# Mutating an antibody against a Morganella PapC-like domain

A lone arginine stands out in a binding site otherwise rich in acidic side chains. It belongs to the target, a PapC-like C-terminal domain-containing protein from Morganella, and the binder is an antibody Fv. Every structure and outcome here is computed rather than measured, with effects judged by how a model rates the predicted interface.

Target: MGETNALVRTPGAGGIKIENDPGAKTNMFGLAVVPELIPYRSNILRLAPDTLPADAEVATPLNEVFPTRGAIVLADYSTRIGKKMLVTLRDRFGETLPFGASTTVPGNEERFYVSNYGRVYLSGVQEADELTVTRGDKNQYQCSFSYDLSEMSSVNGLYIFDVTCQ

Starting design: VH: EVQLVESGGGLVQPGGSLRLSCAASGFYFRFHNMHWVRQAPGKGLEWVAYIYPPSGSTSYADSVKGRFTISADTSKNTAYLQMNSLRAEDTAVYYCARNKAETPYYFHYWGQGTLVTVSS VL: DIQMTQSPSSLSASVGDRVTITCRASQSIYYYLAWYQQKPGKAPKLLIYSVSSLYSGVPSRFSGSRSGTDFTLTISSLQPEDFATYYCQQYDYDTDTWTFGQGTKVEIK

Here is the predicted structure of the unmutated complex.
Amino acid sequence: MGETNALVRTPGAGGIKIENDPGAKTNMFGLAVVPELIPYRSNILRLAPDTLPADAEVATPLNEVFPTRGAIVLADYSTRIGKKMLVTLRDRFGETLPFGASTTVPGNEERFYVSNYGRVYLSGVQEADELTVTRGDKNQYQCSFSYDLSEMSSVNGLYIFDVTCQ
Amino acid sequence: EVQLVESGGGLVQPGGSLRLSCAASGFYFRFHNMHWVRQAPGKGLEWVAYIYPPSGSTSYADSVKGRFTISADTSKNTAYLQMNSLRAEDTAVYYCARNKAETPYYFHYWGQGTLVTVSS
Amino acid sequence: DIQMTQSPSSLSASVGDRVTITCRASQSIYYYLAWYQQKPGKAPKLLIYSVSSLYSGVPSRFSGSRSGTDFTLTISSLQPEDFATYYCQQYDYDTDTWTFGQGTKVEIK
């Protein structure tokens, strides 16, 4: 244990290795200590992507910290815990929703955007829910869809389906 | 493992009342439309009513408006059909049905049906 | 007030025959059309939804198609287990109502 350390935090996700130190991995509370940082310099802390749990995703595996001598600095990672789905959204006429429509997932403030062909990738979702999709400058155009993943099969943890947003 | 079990059918006189129940299991009840569909003996299928439990939204066939009321109790995973002012033409097997959540316009799962006979 | 006119009301066919059943909607119903199979004493089973999408576990000999307001269920090679009554069903988005066709009984010749 060195003089200068980082506290790594991956909320909701344990067992993630930090490449900077072979013995460092997050515990059941998503916490790990990375010792022997270089004080007064940039230290880049990298999560090992192959150790992420199946129901976890991170926005970036990298975190940069600048500790003072003898400090414990926080390296806080943004994690999404829950199911993963790729949904093709259609209107009542069967046409795909336009590029740039978006939705949020309950308990997660990040927005997920509809791409080409009406597709939106969602992570951190509950097994069943109703979600609202919005577009326009002030979210003036809205529709909703329901899903129940317990009645679907996944491909490597990813659920893929079409739905009418109404 | 999706199961829909209707109960409450029987013989009733014209002008009488009856309450049907549909006990549901094996799915997240809250996120599915619940429907009643009936079939008179030797006849075709007739949709009767639906409820969407999250909003409480309902709709009814013209033949039953004002006489029948659909409801749901999400704590019991049960839908109900309250039938009032019954007529002979209401005699039918009553099916409970539900959609898959992502395709709410179709009847993916059906119960066994319960017979309602309206006769003097 | 969408009416679904299903034809024929009955037909006789032999195993191996190609069978077609038609539903006509009185006005546009977009893609809100499904087909069901019902055997005596049993609840209906979903075959096809959204005009042409085959429901899970349904044999590929069943197919659905649309031309304007005319919808067709096709059984490409009739099997012994296909003798049943078939219903179309539409959903009316504007009124949140469901309507079935009157049914087509498919009998063994």

Numbering runs sequentially along each chain. Binder residues are marked VH or VL, and unmarked residues belong to the target. Each round starts from the best design so far and is compared with it.

## Round 1: VH His108 to Phe

Problem: VH His108, in CDR-H3, makes no steady target contact. Can Phe there matter?

Solution: The design ranks better, and the mutation is kept. Phe makes no steady contact either, so any benefit is probably indirect, perhaps through loop packing.

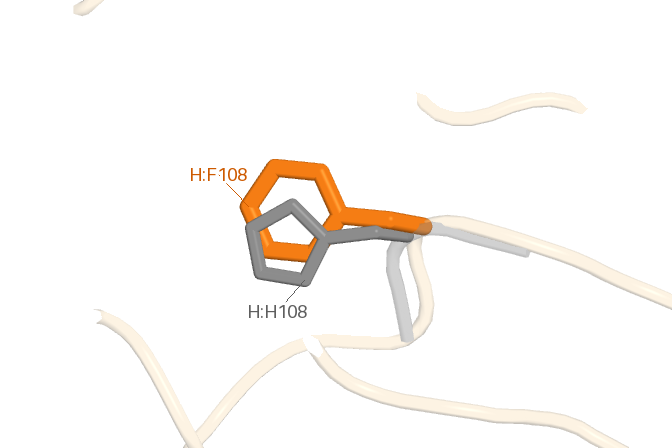
VH His108 to Phe, with the old side chain gray, the new one orange and no target residue (blue in other close-ups) near enough to draw. Only one of the repeated predictions is pictured each time, with dashes for its possible hydrogen bonds; the text follows the consensus of the predictions, so the two can differ.

## Round 2: VL Asp94 to Asn

Problem: VL Asp94, in CDR-L3, forms a salt bridge with Arg92. What does neutral Asn do?

Solution: Predicted binding is reduced, so Asp stays. Asn only grazes Phe93, and VH Tyr105 and VL Tyr93 stop packing against Gln166, though VL Tyr93 gains Phe93. The lost charge pair is the likely cause.

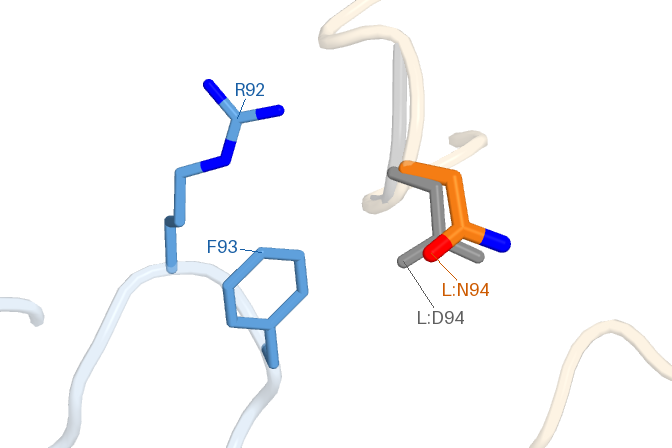
VL Asp94 to Asn near Arg92 and Phe93, with the old binder laid onto the new pose.

## Round 3: VH Tyr105 to His

Problem: VH Tyr105, in CDR-H3, lies against Thr164 and Gln166 and hydrogen-bonds to the latter. How does His compare?

Solution: The ranking holds about level, and Tyr remains. His gives up the packing but keeps the hydrogen bond, which may compensate.

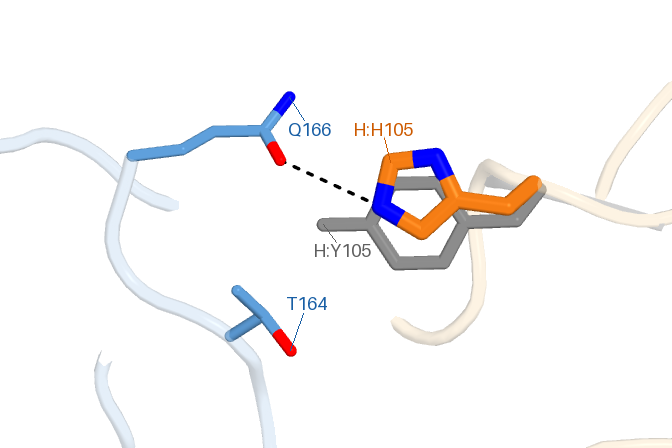
VH Tyr105 to His beside Thr164 and Gln166.

## Round 4: VH Tyr28 to His and VH Tyr105 to Phe

Problem: VH Tyr28, in CDR-H1, hydrogen-bonds to Glu127 and rests on Glu127 and Ala128, while VH Tyr105 meets Thr164 and Gln166. What follows when both change?

Solution: Predicted binding is improved, and both mutations carry forward. His keeps the Glu127 bond and packs against Ala128 and Asp148. Phe retains its packing without a hydrogen bond, and VH Phe31 gains Glu130. His may suit these acidic neighbors, but neither mutation can be credited alone.

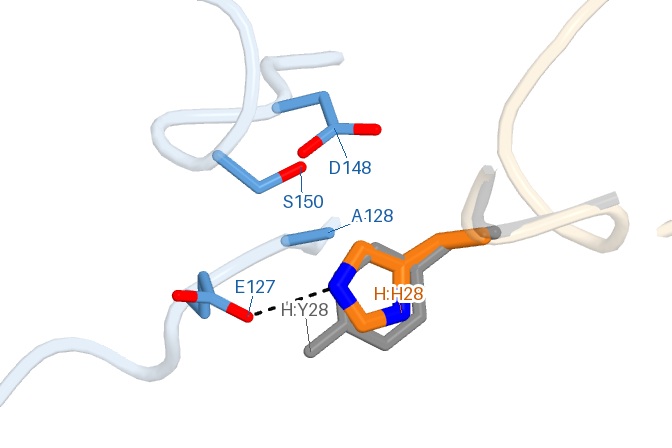
VH Tyr28 to His among Glu127, Ala128, Asp148 and Ser150.

## Round 5: VL Tyr93 to Asp and VL Asp94 to Trp

Problem: In CDR-L3, VL Tyr93 packs against Arg92 and Gln166, and VL Asp94 pairs with Arg92. Can acid and aromatic trade places?

Solution: The pair ranks worse and is dropped. Asp takes over the salt bridge, but Trp finds no steady partner. Elsewhere, VH Arg30 replaces VH His28 against Glu127, Ala128 and Asp148. A salt bridge alone apparently cannot make up for the original arrangement.

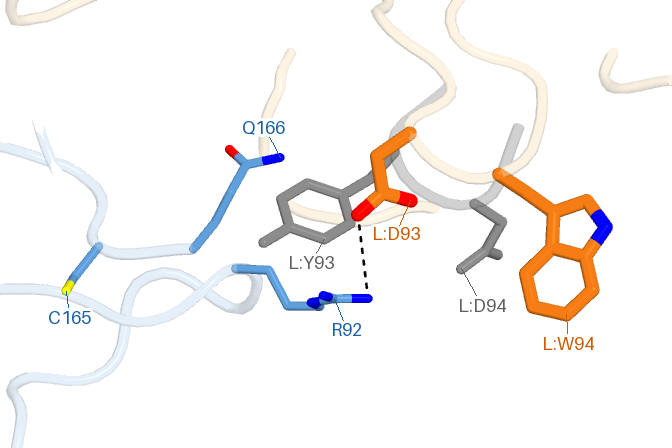
VL Tyr93 to Asp and VL Asp94 to Trp near Arg92, Cys165 and Gln166.

## Round 6: VH Asn99 to Asp

Problem: VH Asn99, in CDR-H3, has no steady target partner. Does a negative charge there register?

Solution: Predicted binding is essentially unchanged, and Asn stays. Asp also lacks steady contact, which probably explains the indifference.

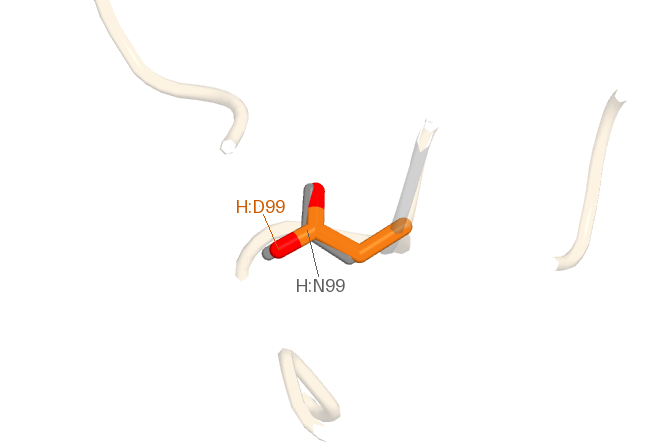
VH Asn99 to Asp, with no target residue close enough to draw.

## Round 7: VL Tyr93 to Ser

Problem: The ring of VL Tyr93 lies against Arg92 and Gln166. How does little Ser fare?

Solution: It ranks worse, so Tyr is retained. Ser hydrogen-bonds to Arg92, and VL Tyr91 to Gln166, but these bonds seem a poor exchange for broad aromatic packing.

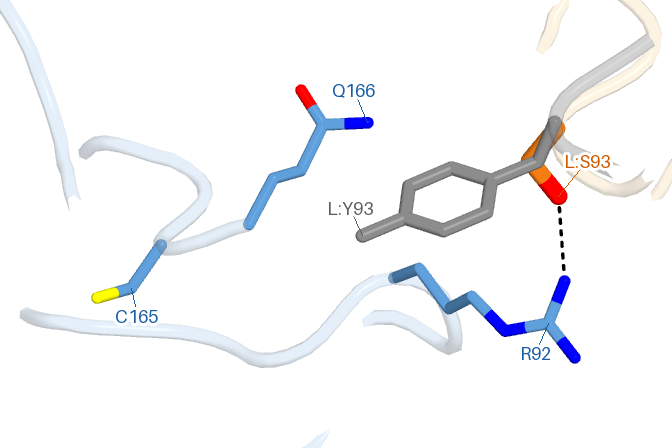
VL Tyr93 to Ser near Arg92, Cys165 and Gln166.

## Round 8: VH Tyr109 to Leu

Problem: VH Tyr109, at the end of CDR-H3, only brushes Glu151. What happens with Leu?

Solution: The design ranks far worse and is discarded. The model cannot place it on the target with confidence. So faint a contact does not explain this, though Tyr may support the loop's shape.

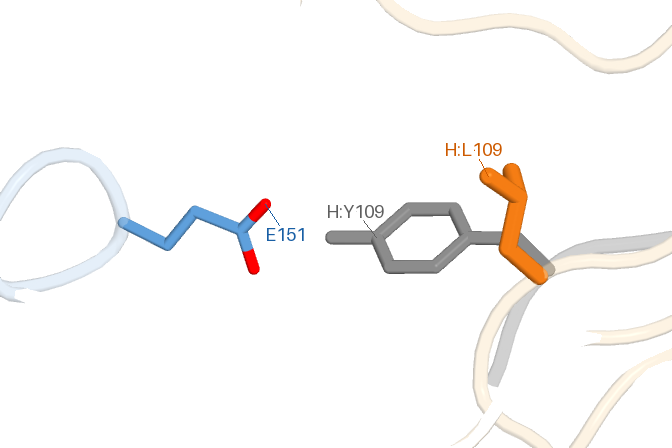
VH Tyr109 to Leu near Glu151, with the variant laid onto the earlier design's pose.

## Round 9: VH Tyr52 to Lys

Problem: VH Tyr52, in CDR-H2, hydrogen-bonds to Glu130 and Ser146 and leans on Glu130. What is the effect of Lys?

Solution: Predicted binding is improved, making this the best design so far. Lys has no steady contact, VH Phe31 loses Glu130, and VL Tyr31 gains packing on Phe93. These contacts do not readily explain the gain, but longer-range attraction to the acidic surface might.

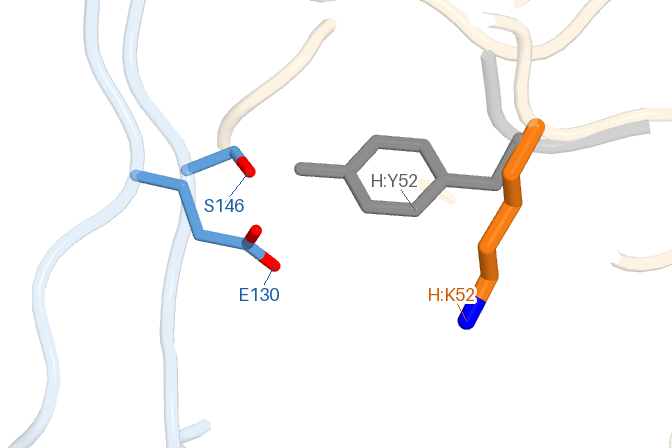
VH Tyr52 to Lys near Glu130 and Ser146.

## Round 10: VH Glu102 to Thr

Problem: VH Glu102, in CDR-H3, sits against Met152, Phe161 and Val163. How does Thr fit this hydrophobic patch?

Solution: The two rank about equally, and Glu stays. Thr keeps Phe161 and Val163 and trades Met152 for Tyr147, suggesting that packing matters more here than charge.

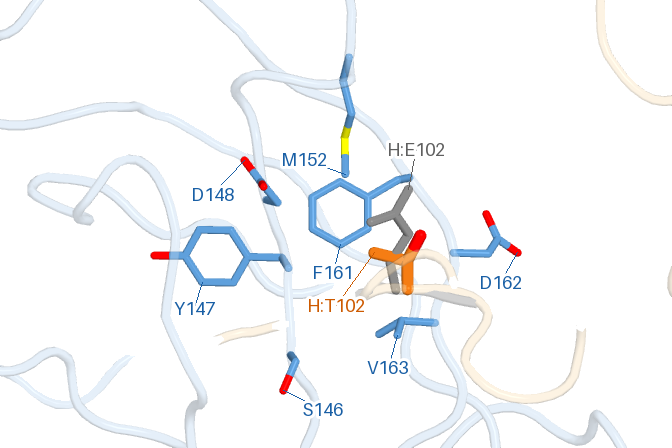
VH Glu102 to Thr among Tyr147, Met152, Phe161, Val163 and their neighbors.

## Round 11: VL Tyr31 to Gln

Problem: VL Tyr31, in CDR-L1, covers Phe93 and Gly94 and hydrogen-bonds to Thr164. What does Gln change?

Solution: Predicted binding barely moves, and Tyr is kept. Gln instead hydrogen-bonds to the backbone of Arg92, which may offset the lost contacts.

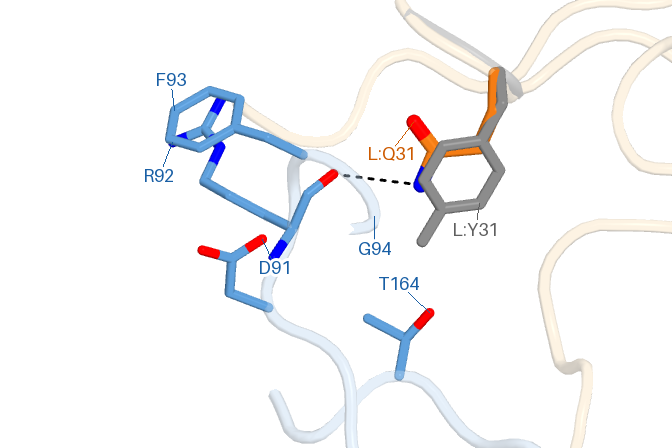
VL Tyr31 to Gln near Arg92, Phe93, Gly94 and Thr164.

## Round 12: VH Thr103 to Asp

Problem: VH Thr103, in CDR-H3, has no lasting target contact. What does Asp bring?

Solution: The ranking is about the same, so Thr remains. Asp likewise finds no partner, and its charge probably goes unused.

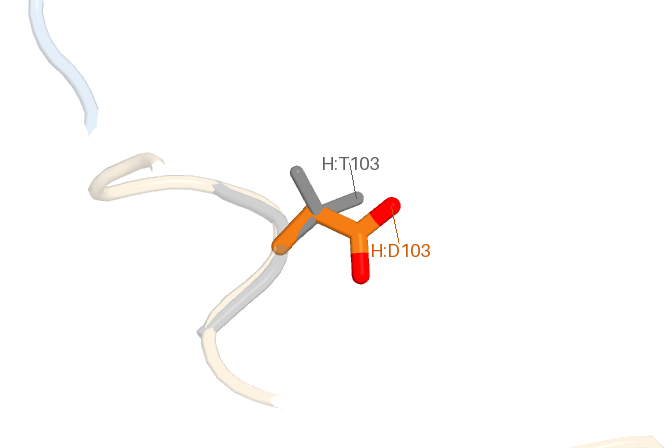
VH Thr103 to Asp, with no target residue within drawing range.

## Round 13: VH Phe105 to Gln and VH Tyr109 to Asn

Problem: VH Phe105 packs against Thr164 and Gln166, and VH Tyr109 skims Glu151. How do amides compare with these rings?

Solution: Predicted binding is reduced, and neither mutation is kept. VH Gln105 and VL Tyr91 hydrogen-bond to Gln166, while Asn has no steady contact. Lost packing, altered loop support or both could be responsible.

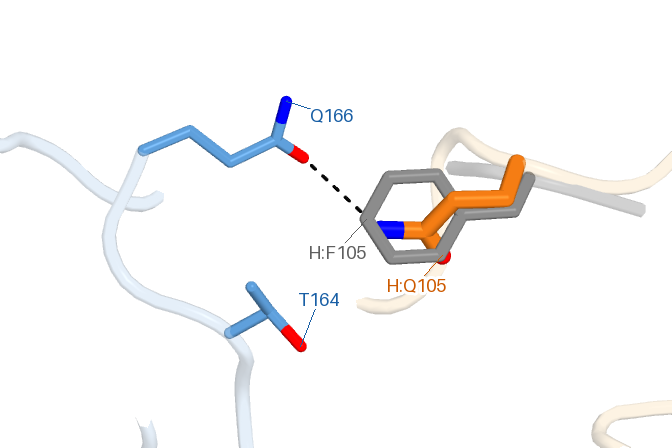
VH Phe105 to Gln beside Thr164 and Gln166.

## Round 14: VL Tyr93 to Phe

Problem: VL Tyr93 rests on Arg92 and Gln166. Does its hydroxyl matter?

Solution: Predicted binding is effectively unchanged, and Tyr stays. Phe packs against Arg92 and Phe93. Set beside the Ser result, this suggests that the ring is what counts.

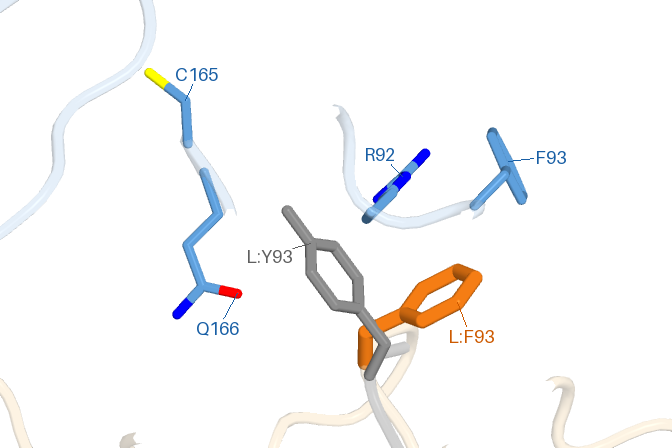
VL Tyr93 to Phe near Arg92, Phe93, Cys165 and Gln166.

## Round 15: VH Lys100 to Gln and VH Phe105 to Gln

Problem: In CDR-H3, VH Lys100 lightly touches Glu151, and VH Phe105 lies on Thr164 and Gln166. What comes of Gln at both?

Solution: This design ranks worse and is set aside. VH Gln100 has no steady contact and VH Gln105 only grazes Thr164 and Gln166, although VL Tyr91 bonds to Gln166. Losing either the ring or the positive charge could account for the drop.

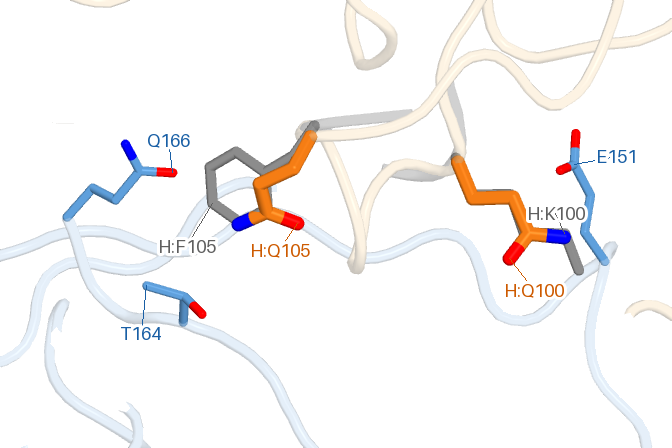
VH Lys100 to Gln and VH Phe105 to Gln near Glu151, Thr164 and Gln166.

## The final design

The best design overall comes from round 9 and carries VH Tyr28 to His, Tyr52 to Lys, Tyr105 to Phe and His108 to Phe. It ranks far better than the start, with a moderately confident predicted interface.

Final design: VH: EVQLVESGGGLVQPGGSLRLSCAASGFHFRFHNMHWVRQAPGKGLEWVAYIKPPSGSTSYADSVKGRFTISADTSKNTAYLQMNSLRAEDTAVYYCARNKAETPFYFFYWGQGTLVTVSS VL: DIQMTQSPSSLSASVGDRVTITCRASQSIYYYLAWYQQKPGKAPKLLIYSVSSLYSGVPSRFSGSRSGTDFTLTISSLQPEDFATYYCQQYDYDTDTWTFGQGTKVEIK

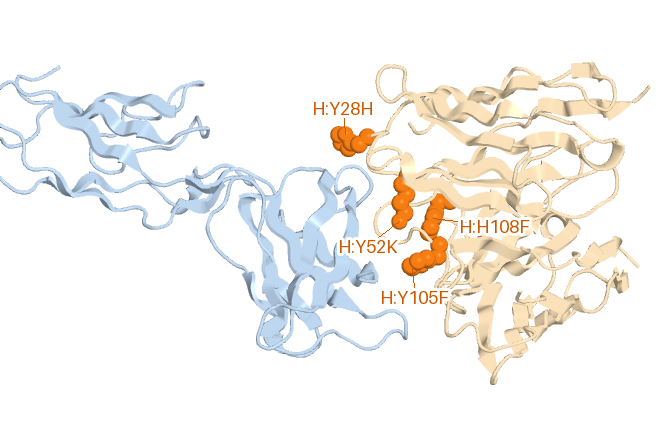
The final complex, with the target pale blue, the binder pale orange and the side chains that differ from the start as orange spheres.

## What this target wants

Around Arg92, the predictions favor an acid at VL 94 and an aromatic ring at VL 93. VL Tyr30, Tyr31 and Tyr32 line the same target loop, with Gln tolerated at VL 31.

On the acidic side, the favored design sets VH His28 against Glu127, VH His32 against Asp148 and VH Arg98 against Glu151, with VH Phe31 on Ala128 and Asp129. Lys is preferred to Tyr at VH 52. VH Ala101 rests on Ser146 and Tyr147, and either Glu or Thr at VH 102 covers Phe161 and Val163. A ring at VH 105 appears to suit Thr164 and Gln166, and Phe108 and Tyr109 of VH are favored despite little or no target contact.

The predictions argue against neutralizing VL Asp94, shrinking VL Tyr93 to Ser, swapping acid and aromatic between them and, above all, placing Leu at VH 109. Gln at VH 105 also looks unfavorable, though it appears only alongside other mutations.